# Nanobody interface replacements against diadenosine hexaphosphate hydrolase

The target is diadenosine hexaphosphate hydrolase.

Target sequence: MNDFVVRAYGILINHKNEVLLSHEKEFGMEFTKFPGGGLEYGEGLRECLAREFLEETGQHVKVLEHFYTTDFFVESAFHEKRQLISVYFYVDAIGFEKPADTELQNFLWKPINMLSEEDVTFPVDKYVVSLLKKQMDN

Starting nanobody, numbered sequentially rather than by an antibody scheme: EVQLVESGGGLVQAGGSLRLSCAASGSISSNDDVGWYRQAPGKQRVVVASIIGPNRIVYSNSVKGRFTISRDNAKNTVYLQMNSLKPEDTAVYYCWLLNINLDDYWGQGTQVTVSS

Co-folded model of the target and the binder:
């Protein structure tokens, strides 16, 4: 059976020009990615992203403009035979406070001028990092 | 512009119940996000419960199973039913709304005090 998975991710940049990343440990894997998660039936992409941030950080974010959606074939890293569609939005949260670390998830602020593809695990996130770096160079 | 006014706070004994109301001066759309925050003395303001868009409800772990958020769009009102209250629930409770234009609004707060 061939299924799709849609995931929404937020690019949250604070006043110090640092982007929020999530370091996670799940299913015997350790990875770093942009915050976000899987779309559930009954919600739109904005609602999904707002929900994921609220659940994971305890804080509301404003979901701003679309940044990037994958336009090439990507297979899910966690489930064979599932095609992944990843959608990235800018988000805003004045006064956002990084949540305390847990055994399964640590958030970190990364200065964009020091950000590299090696800071994130998955190929789509590496590409998004490259897009962000290009905007900074212009 | 939207004005939010909370009511229903007060003093209650532990184990009791209160129902907070938040009246909005304008229409609340099913696509708006609404919620309740609280701030205990000496602590930062934290989310209690939220309705994100038309039907996504999120509760903080400290209130799951005890509190219920709802809204009545015909009355432009958001509610928080608080059952099995504990002294730890003592705080000023704030109503919050985010509309589709990304304007957010806060109420002035209502005090809830739970005595042992």
């Amino acid at each position: 059976m061939n299924d799709f998975v849609v995931r929404a991710y937020g690019i949250l940049i604070n006043h110090k020009n640092e982007v929020l990343l999530s370091h996670e440990k799940e299913f015997g894997m350790e990875f770093t990615k942009f915050p976000g998660g899987g779309l559930e039936y009954g919600e739109g992409l904005r609602e999904c992203l707002a929900r994921e941030f609220l659940e994971e950080t305890g804080q509301h974010v404003k979901v701003l403009e679309h940044f990037y959606t994958t336009d090439f074939f990507v297979e899910s890293a966690f489930h064979e035979k599932r095609q992944l569609i990843s959608v990235y939005f800018y988000v805003d949260a004045i006064g956002f406070e990084k949540p305390a670390d847990t055994e399964l998830q640590n958030f970190l602020w990364k200065p964009i001028n020091m950000l590299s593809e090696e800071d994130v695990t998955f190929p789509v996130d590496k590409y998004v990092v490259s897009l962000l770096k290009k905007q900074m160079d212009n | 512009e939207v004005q939010l006014v909370e009511s229903g706070g007060g003093l209650v004994q532990a184990g009791g119940s209160l129902r907070l109301s938040c009246a909005a001066s304008g229409s609340i759309s099913s696509n708006d996000d609404v919620g309740w925050y609280r701030q205990a003395p000496g602590k930062q303001r934290v989310v209690v419960a939220s309705i994100i868009g038309p039907n996504r409800i999120v509760y903080s772990n400290s209130v799951k199973g005890r509190f219920t958020i709802s809204r009545d769009n015909a009355k432009n009102t958001v509610y928080l039913q608080m059952n099995s209250l504990k002294p730890e629930d003592t705080a000023v409770y704030y109503c919050w709304l985010l509309n589709i234009n990304l304007d957010d609004y806060w109420g002035q707060g209502t005090q809830v005090t739970v005595s042992s």

All structures and binding outcomes here come from computation, not from experiment.

## CDR1, CDR2 and the target surface from E40 to E55

Round 1 introduces N31I, D33I, N55S and R56I into the starting nanobody. Predicted binding is greatly reduced, and the variant is set aside. Binder N31 and N55 make only marginal contact, but D33 forms a salt bridge with target R46, and R56 forms salt bridges with target E40 and E43. Isoleucine cannot sustain these charge pairs, although without a reliable pose for the variant the cause stays open.

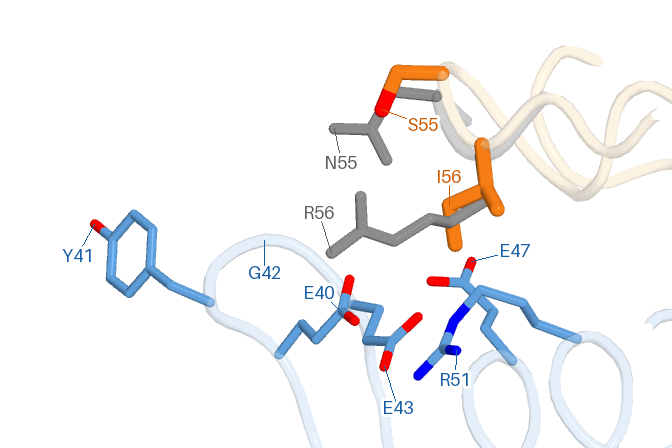
R56I and N55S near target E40, G42, E43 and R51, with old side chains in gray, new ones in orange and target residues in blue. Throughout, dashed lines are the polar contacts of just the one model drawn; a bond that most other predictions lack is treated as absent in the text.

Round 2 combines N31W with W96T, giving a large predicted loss. Binder W96, in CDR3, rests against target H60, and threonine offers far less surface than an indole ring. The bulky tryptophan added in CDR1 may also matter. No dependable pose emerges, and neither replacement is kept.

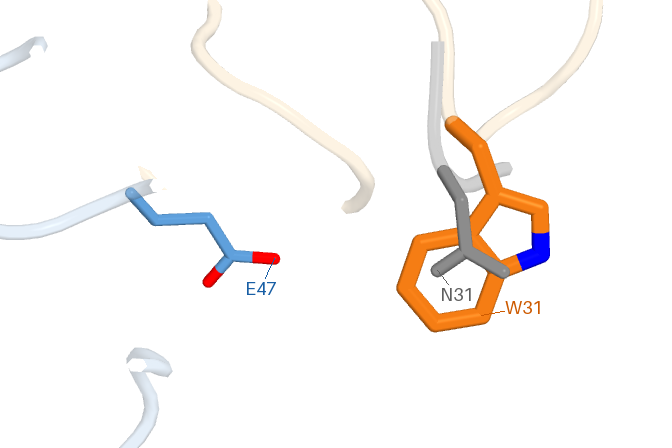
N31W shown with target E47.

In round 3, N31K, D33N, I52L and L98N are predicted to diminish binding sharply, so the starting sequence remains the working design. Binder I52 lies against target helix residues E47, A50 and R51, and L98 against target K62. The set changes the branching of the first, makes the second polar and neutralizes D33. The resulting complex is too uncertain to separate these effects.

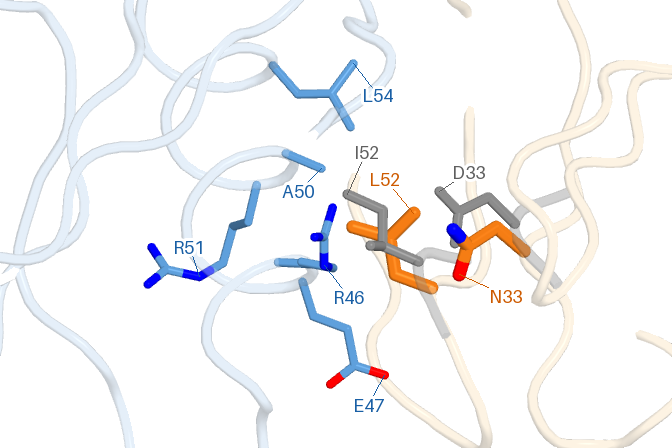
I52L and D33N beside target R46, E47, A50, R51 and L54.

Round 4 pairs N31K with R56I. Predicted binding is improved, and this becomes the working design. Binder K31 only grazes target R46, as asparagine did. In CDR2, R56 had salt bridges to target E40 and E43 and a hydrogen bond to the Y41 backbone, but also sat near the positive charge of R51. I56 instead packs against E43 and R51. Relief of repulsion and nonpolar contact with these side-chain stems may outweigh the lost bonds, though K31 could contribute. Both replacements appeared in earlier losses, which shows how much context matters.

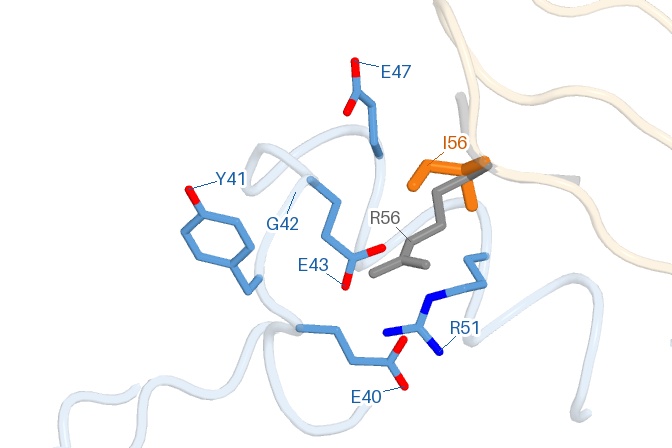
R56I among target E40, Y41, E43 and R51.

Round 5 tests G53R and L98P, which bring a large predicted loss and are discarded. Binder G53 only skimmed target R46 and E47, whereas R53 forms salt bridges with E40 and E55 while approaching the like-charged R51. Proline at binder position 98 meets target L54 instead of K62. The nanobody shifts, losing the bridge from its D33 to target R46 and the hydrogen bonds from its Y37 and Q44 to target H60 and E97. The new charge pairs apparently do not compensate for this rearrangement.

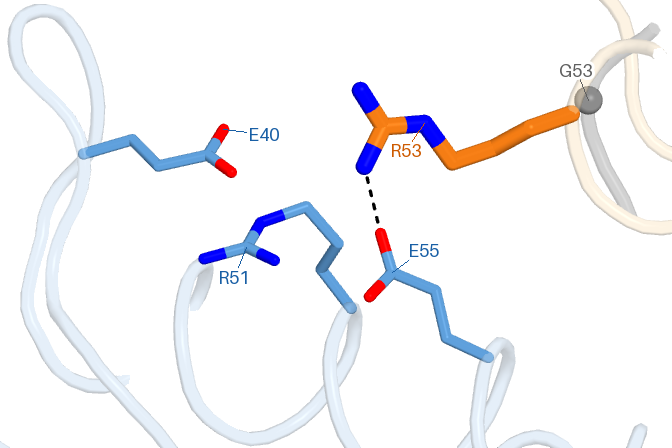
G53R with target E40, R51 and E55, the previous binder superposed on the new pose.

## CDR3 and the target segment from H60 to V63

Round 6 makes the replacements D33F, G35S, N99S and L102N. They are predicted to boost binding and are carried forward. Binder F33 trades the R46 salt bridge for packing across target R46, E47 and A50. Two positions without stable contacts gain hydrogen bonds: S35 to target H60, and S99 through its backbone to target R46. Binder N102 preserves leucine's packing and backbone hydrogen bond with target K62, and also bonds to the V63 backbone.

The exposed edge of a strand offers backbone partners that an amide side chain can use and leucine cannot, a plausible advantage that is not tested alone. Elsewhere, binder K31 gains a backbone bond to target R46, while binder Y37 loses its hydrogen bond to H60.

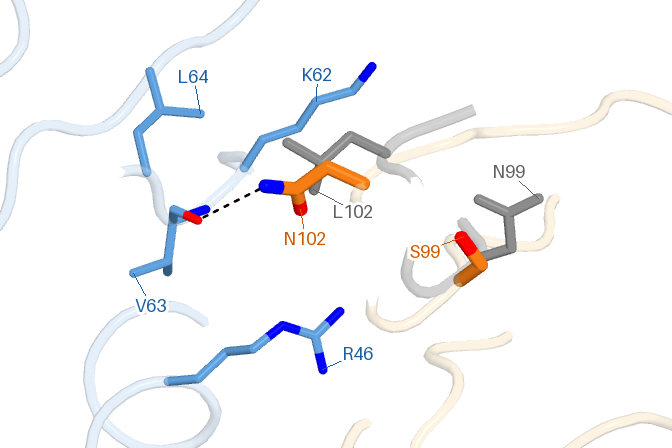
L102N and N99S with target R46, K62, V63 and L64.

With I52T, L98Y and N102G in round 7, predicted binding is strongly reduced, and the working design stands. Threonine offers less nonpolar surface to the target helix, tyrosine adds bulk beside target K62, and glycine lacks a side chain to reach V63. Any of these could contribute, since the variant has no trustworthy placement.

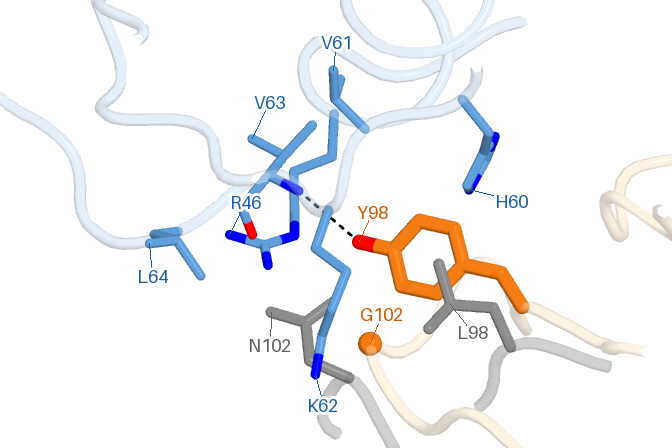
L98Y and N102G near target H60, V61, K62 and V63.

## The target helix and the surroundings of H60

Round 8 applies S35T and I52E. The outcome is a large predicted loss, and the pair is dropped. Threonine retains the hydroxyl with which binder S35 bonds to target H60, but its extra methyl may crowd the site. Glutamate puts a charge where binder I52 covered target A50, R51 and L54, close to the acidic E47. With no credible pose, both explanations are tentative.

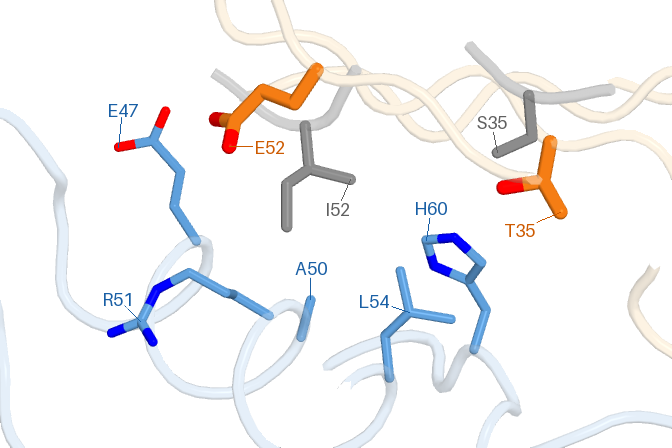
I52E and S35T with target E47, A50, R51, L54 and H60.

F33S and W96S, in round 9, are predicted to diminish binding greatly and are not retained. They remove the binder rings lying against the target helix and H60, respectively, and leave the pose undetermined. The result echoes round 2, suggesting that a small polar residue is a poor substitute for W96.

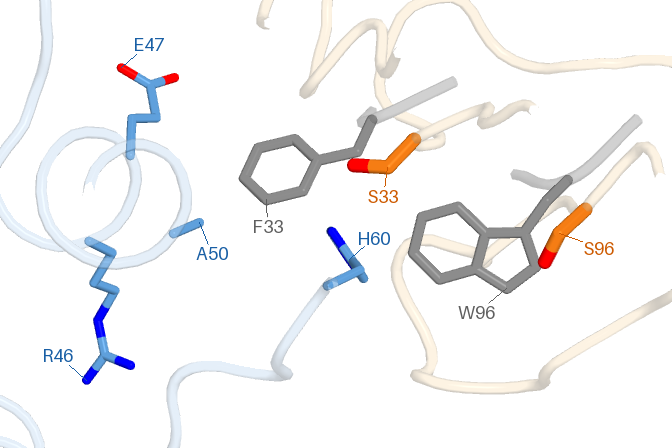
F33S and W96S beside target R46, E47, A50 and H60.

Round 10 combines S50G, I52L, I100Y and N102Y. Predicted binding is again much reduced, leaving the working design in place. Binder S50, in CDR2, hydrogen-bonds to target H60, which a glycine side chain cannot do. The set also reshapes position 52, enlarges the peripheral position 100 and replaces the amide that bonds to target V63. No convincing pose is available to apportion the loss.

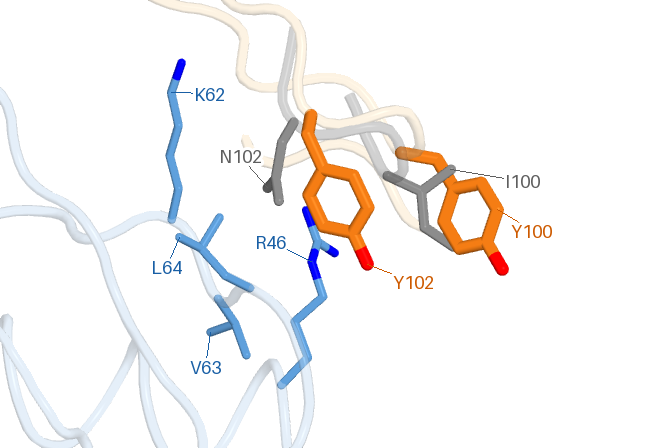
N102Y and I100Y with target R46, K62, V63 and L64, the variant superposed on the earlier design's pose.

Round 11 introduces F33T, S99D and I100T, yielding a predicted gain and a new working design. Binder T33 gives up phenylalanine's packing on the target helix and only brushes H60. D99 and T100 hold no lasting target contact, and the backbone bonds from binder positions 31 and 99 to target R46 disappear. Meanwhile, binder S35 adds packing against H60, and I52 exchanges its contact with target L54 for E47. The nanobody may seat slightly differently, but the contacts do not clearly explain the gain.

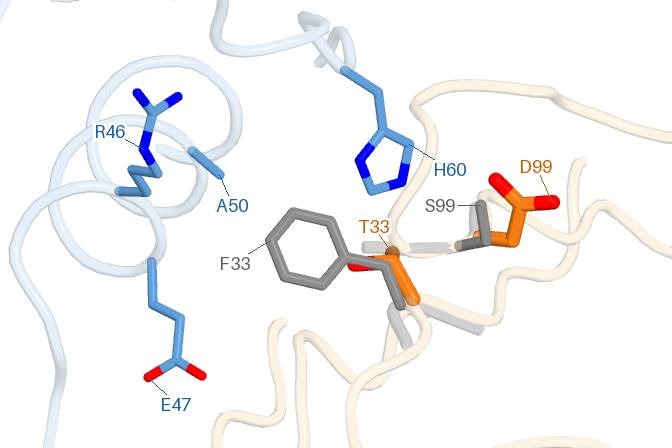
F33T and S99D near target R46, E47, A50 and H60.

Round 12 pairs S50G with I52V, producing a large predicted loss, and neither is adopted. Binder G50 loses the hydrogen bond to target H60. V52, one carbon smaller than isoleucine, still meets target E47 but no longer packs against A50 or R51. Two small deletions thus thin both the polar and the nonpolar contacts, which probably accounts for the result.

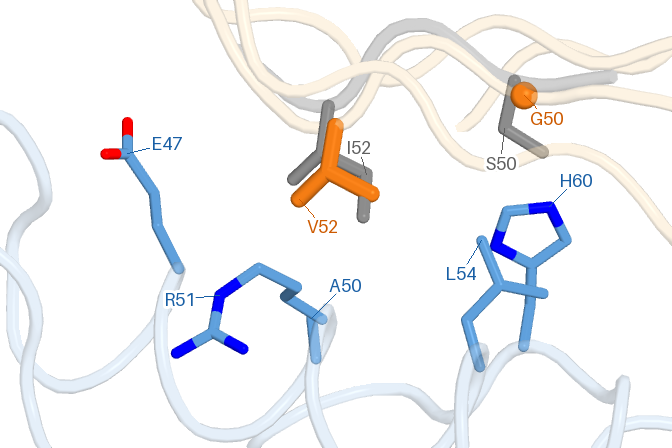
I52V and S50G with target E47, A50, R51 and H60.

In round 13, I52E, G53T and N55R leave predicted binding greatly reduced and are rejected. Binder G53 and N55 had only glancing contacts with target E47 and G42, while I52 lay against the helix. Charge at position 52 may be unfavorable, as in round 8, and the CDR2 turn may depend on glycine's flexibility. The variant's position on the target is unresolved.

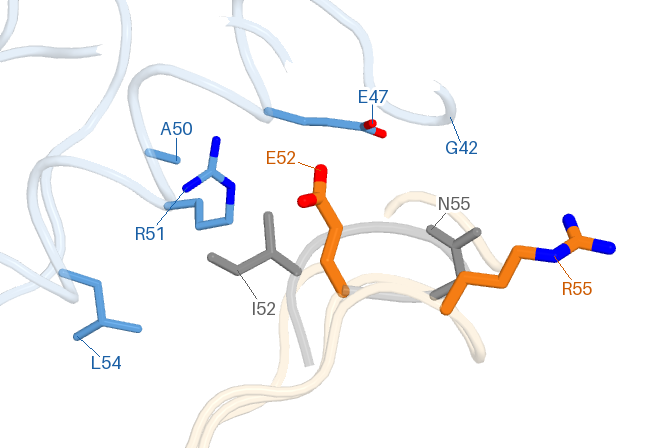
I52E and N55R with target G42, E47, A50 and R51, the variant superposed on the earlier design's pose.

Round 14 tests S35R, I52W, I56T and W96E. The set is predicted to diminish binding severely and is not kept. Charged residues replace the binder serine and tryptophan beside target H60, while the isoleucines facing target R51 become much bulkier or more polar. Both regions are probably disturbed, but no reliable pose confirms this.

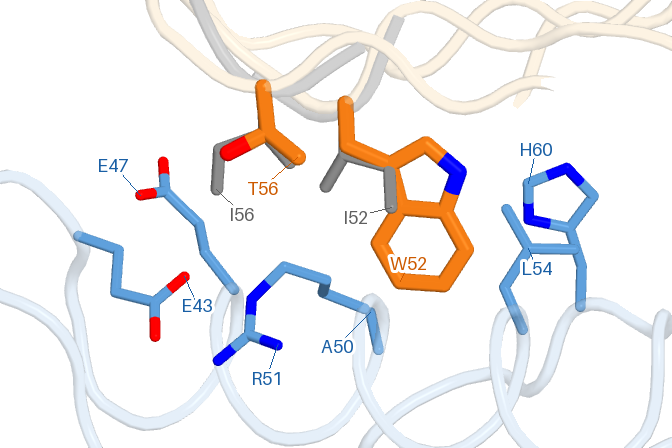
I52W and I56T with target E43, E47, A50, R51 and H60, the variant superposed on the earlier design's pose.

Round 15 applies T33G, I56T and D104H, with a large predicted loss that leaves the working design unchanged. Binder T33 made little contact, but I56 packed against target E43, E47 and R51, and D104 formed a salt bridge with target K62. Losing nonpolar surface and the acidic partner for K62 are plausible causes, although the pose is too uncertain to tell.

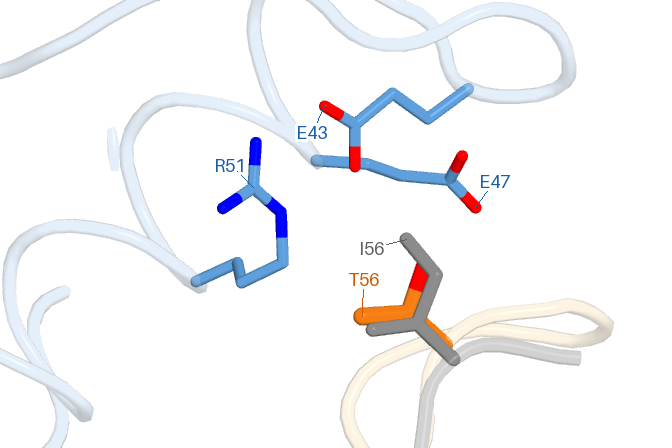
I56T beside target E43, E47 and R51.

## The assembled interface

The best design overall is that of round 11, with a confidently modelled interface and greatly improved predicted binding relative to the start. It carries N31K, D33T, G35S, R56I, N99D, I100T and L102N.

Final sequence: EVQLVESGGGLVQAGGSLRLSCAASGSISSKDTVSWYRQAPGKQRVVVASIIGPNIIVYSNSVKGRFTISRDNAKNTVYLQMNSLKPEDTAVYYCWLLDTNNDDYWGQGTQVTVSS

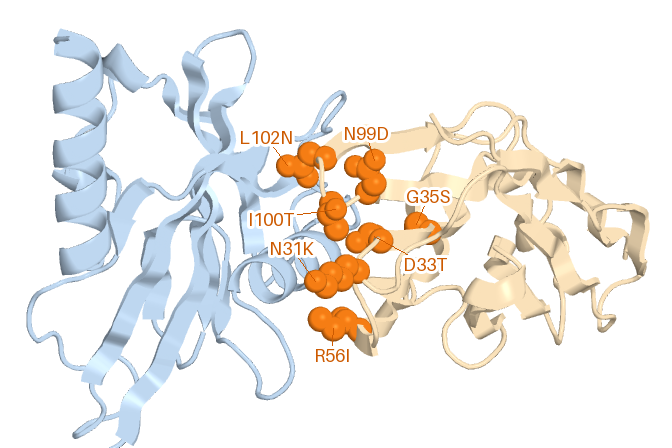
The final complex, with the target in pale blue, the binder in pale orange and side chains that differ from the start as orange spheres.

The predictions favor a binder that covers the target helix with aliphatic side chains. Binder I52 lies on target E47, A50 and R51, binder I56 on target E43, E47 and R51, and binder V47 and V58 on target L54. Around target H60, they favor small hydroxyl side chains at binder positions 35 and 50, with packing from Y37, V47 and W96. Along the target strand, binder L98 packs against K62, D104 supplies the opposite charge, and N102 hydrogen-bonds to K62 and the V63 backbone.

Salt bridges to target E40, E43 and R46 appear dispensable, and binder positions 31, 33, 99 and 100 need little direct contact. The predictions argue against resizing or charging I52, making I56 polar, shrinking W96, removing the S50 hydroxyl, enlarging S35 or G53, or replacing L98, N102 or D104. Every round changes several residues together, so these preferences remain inferences from combinations.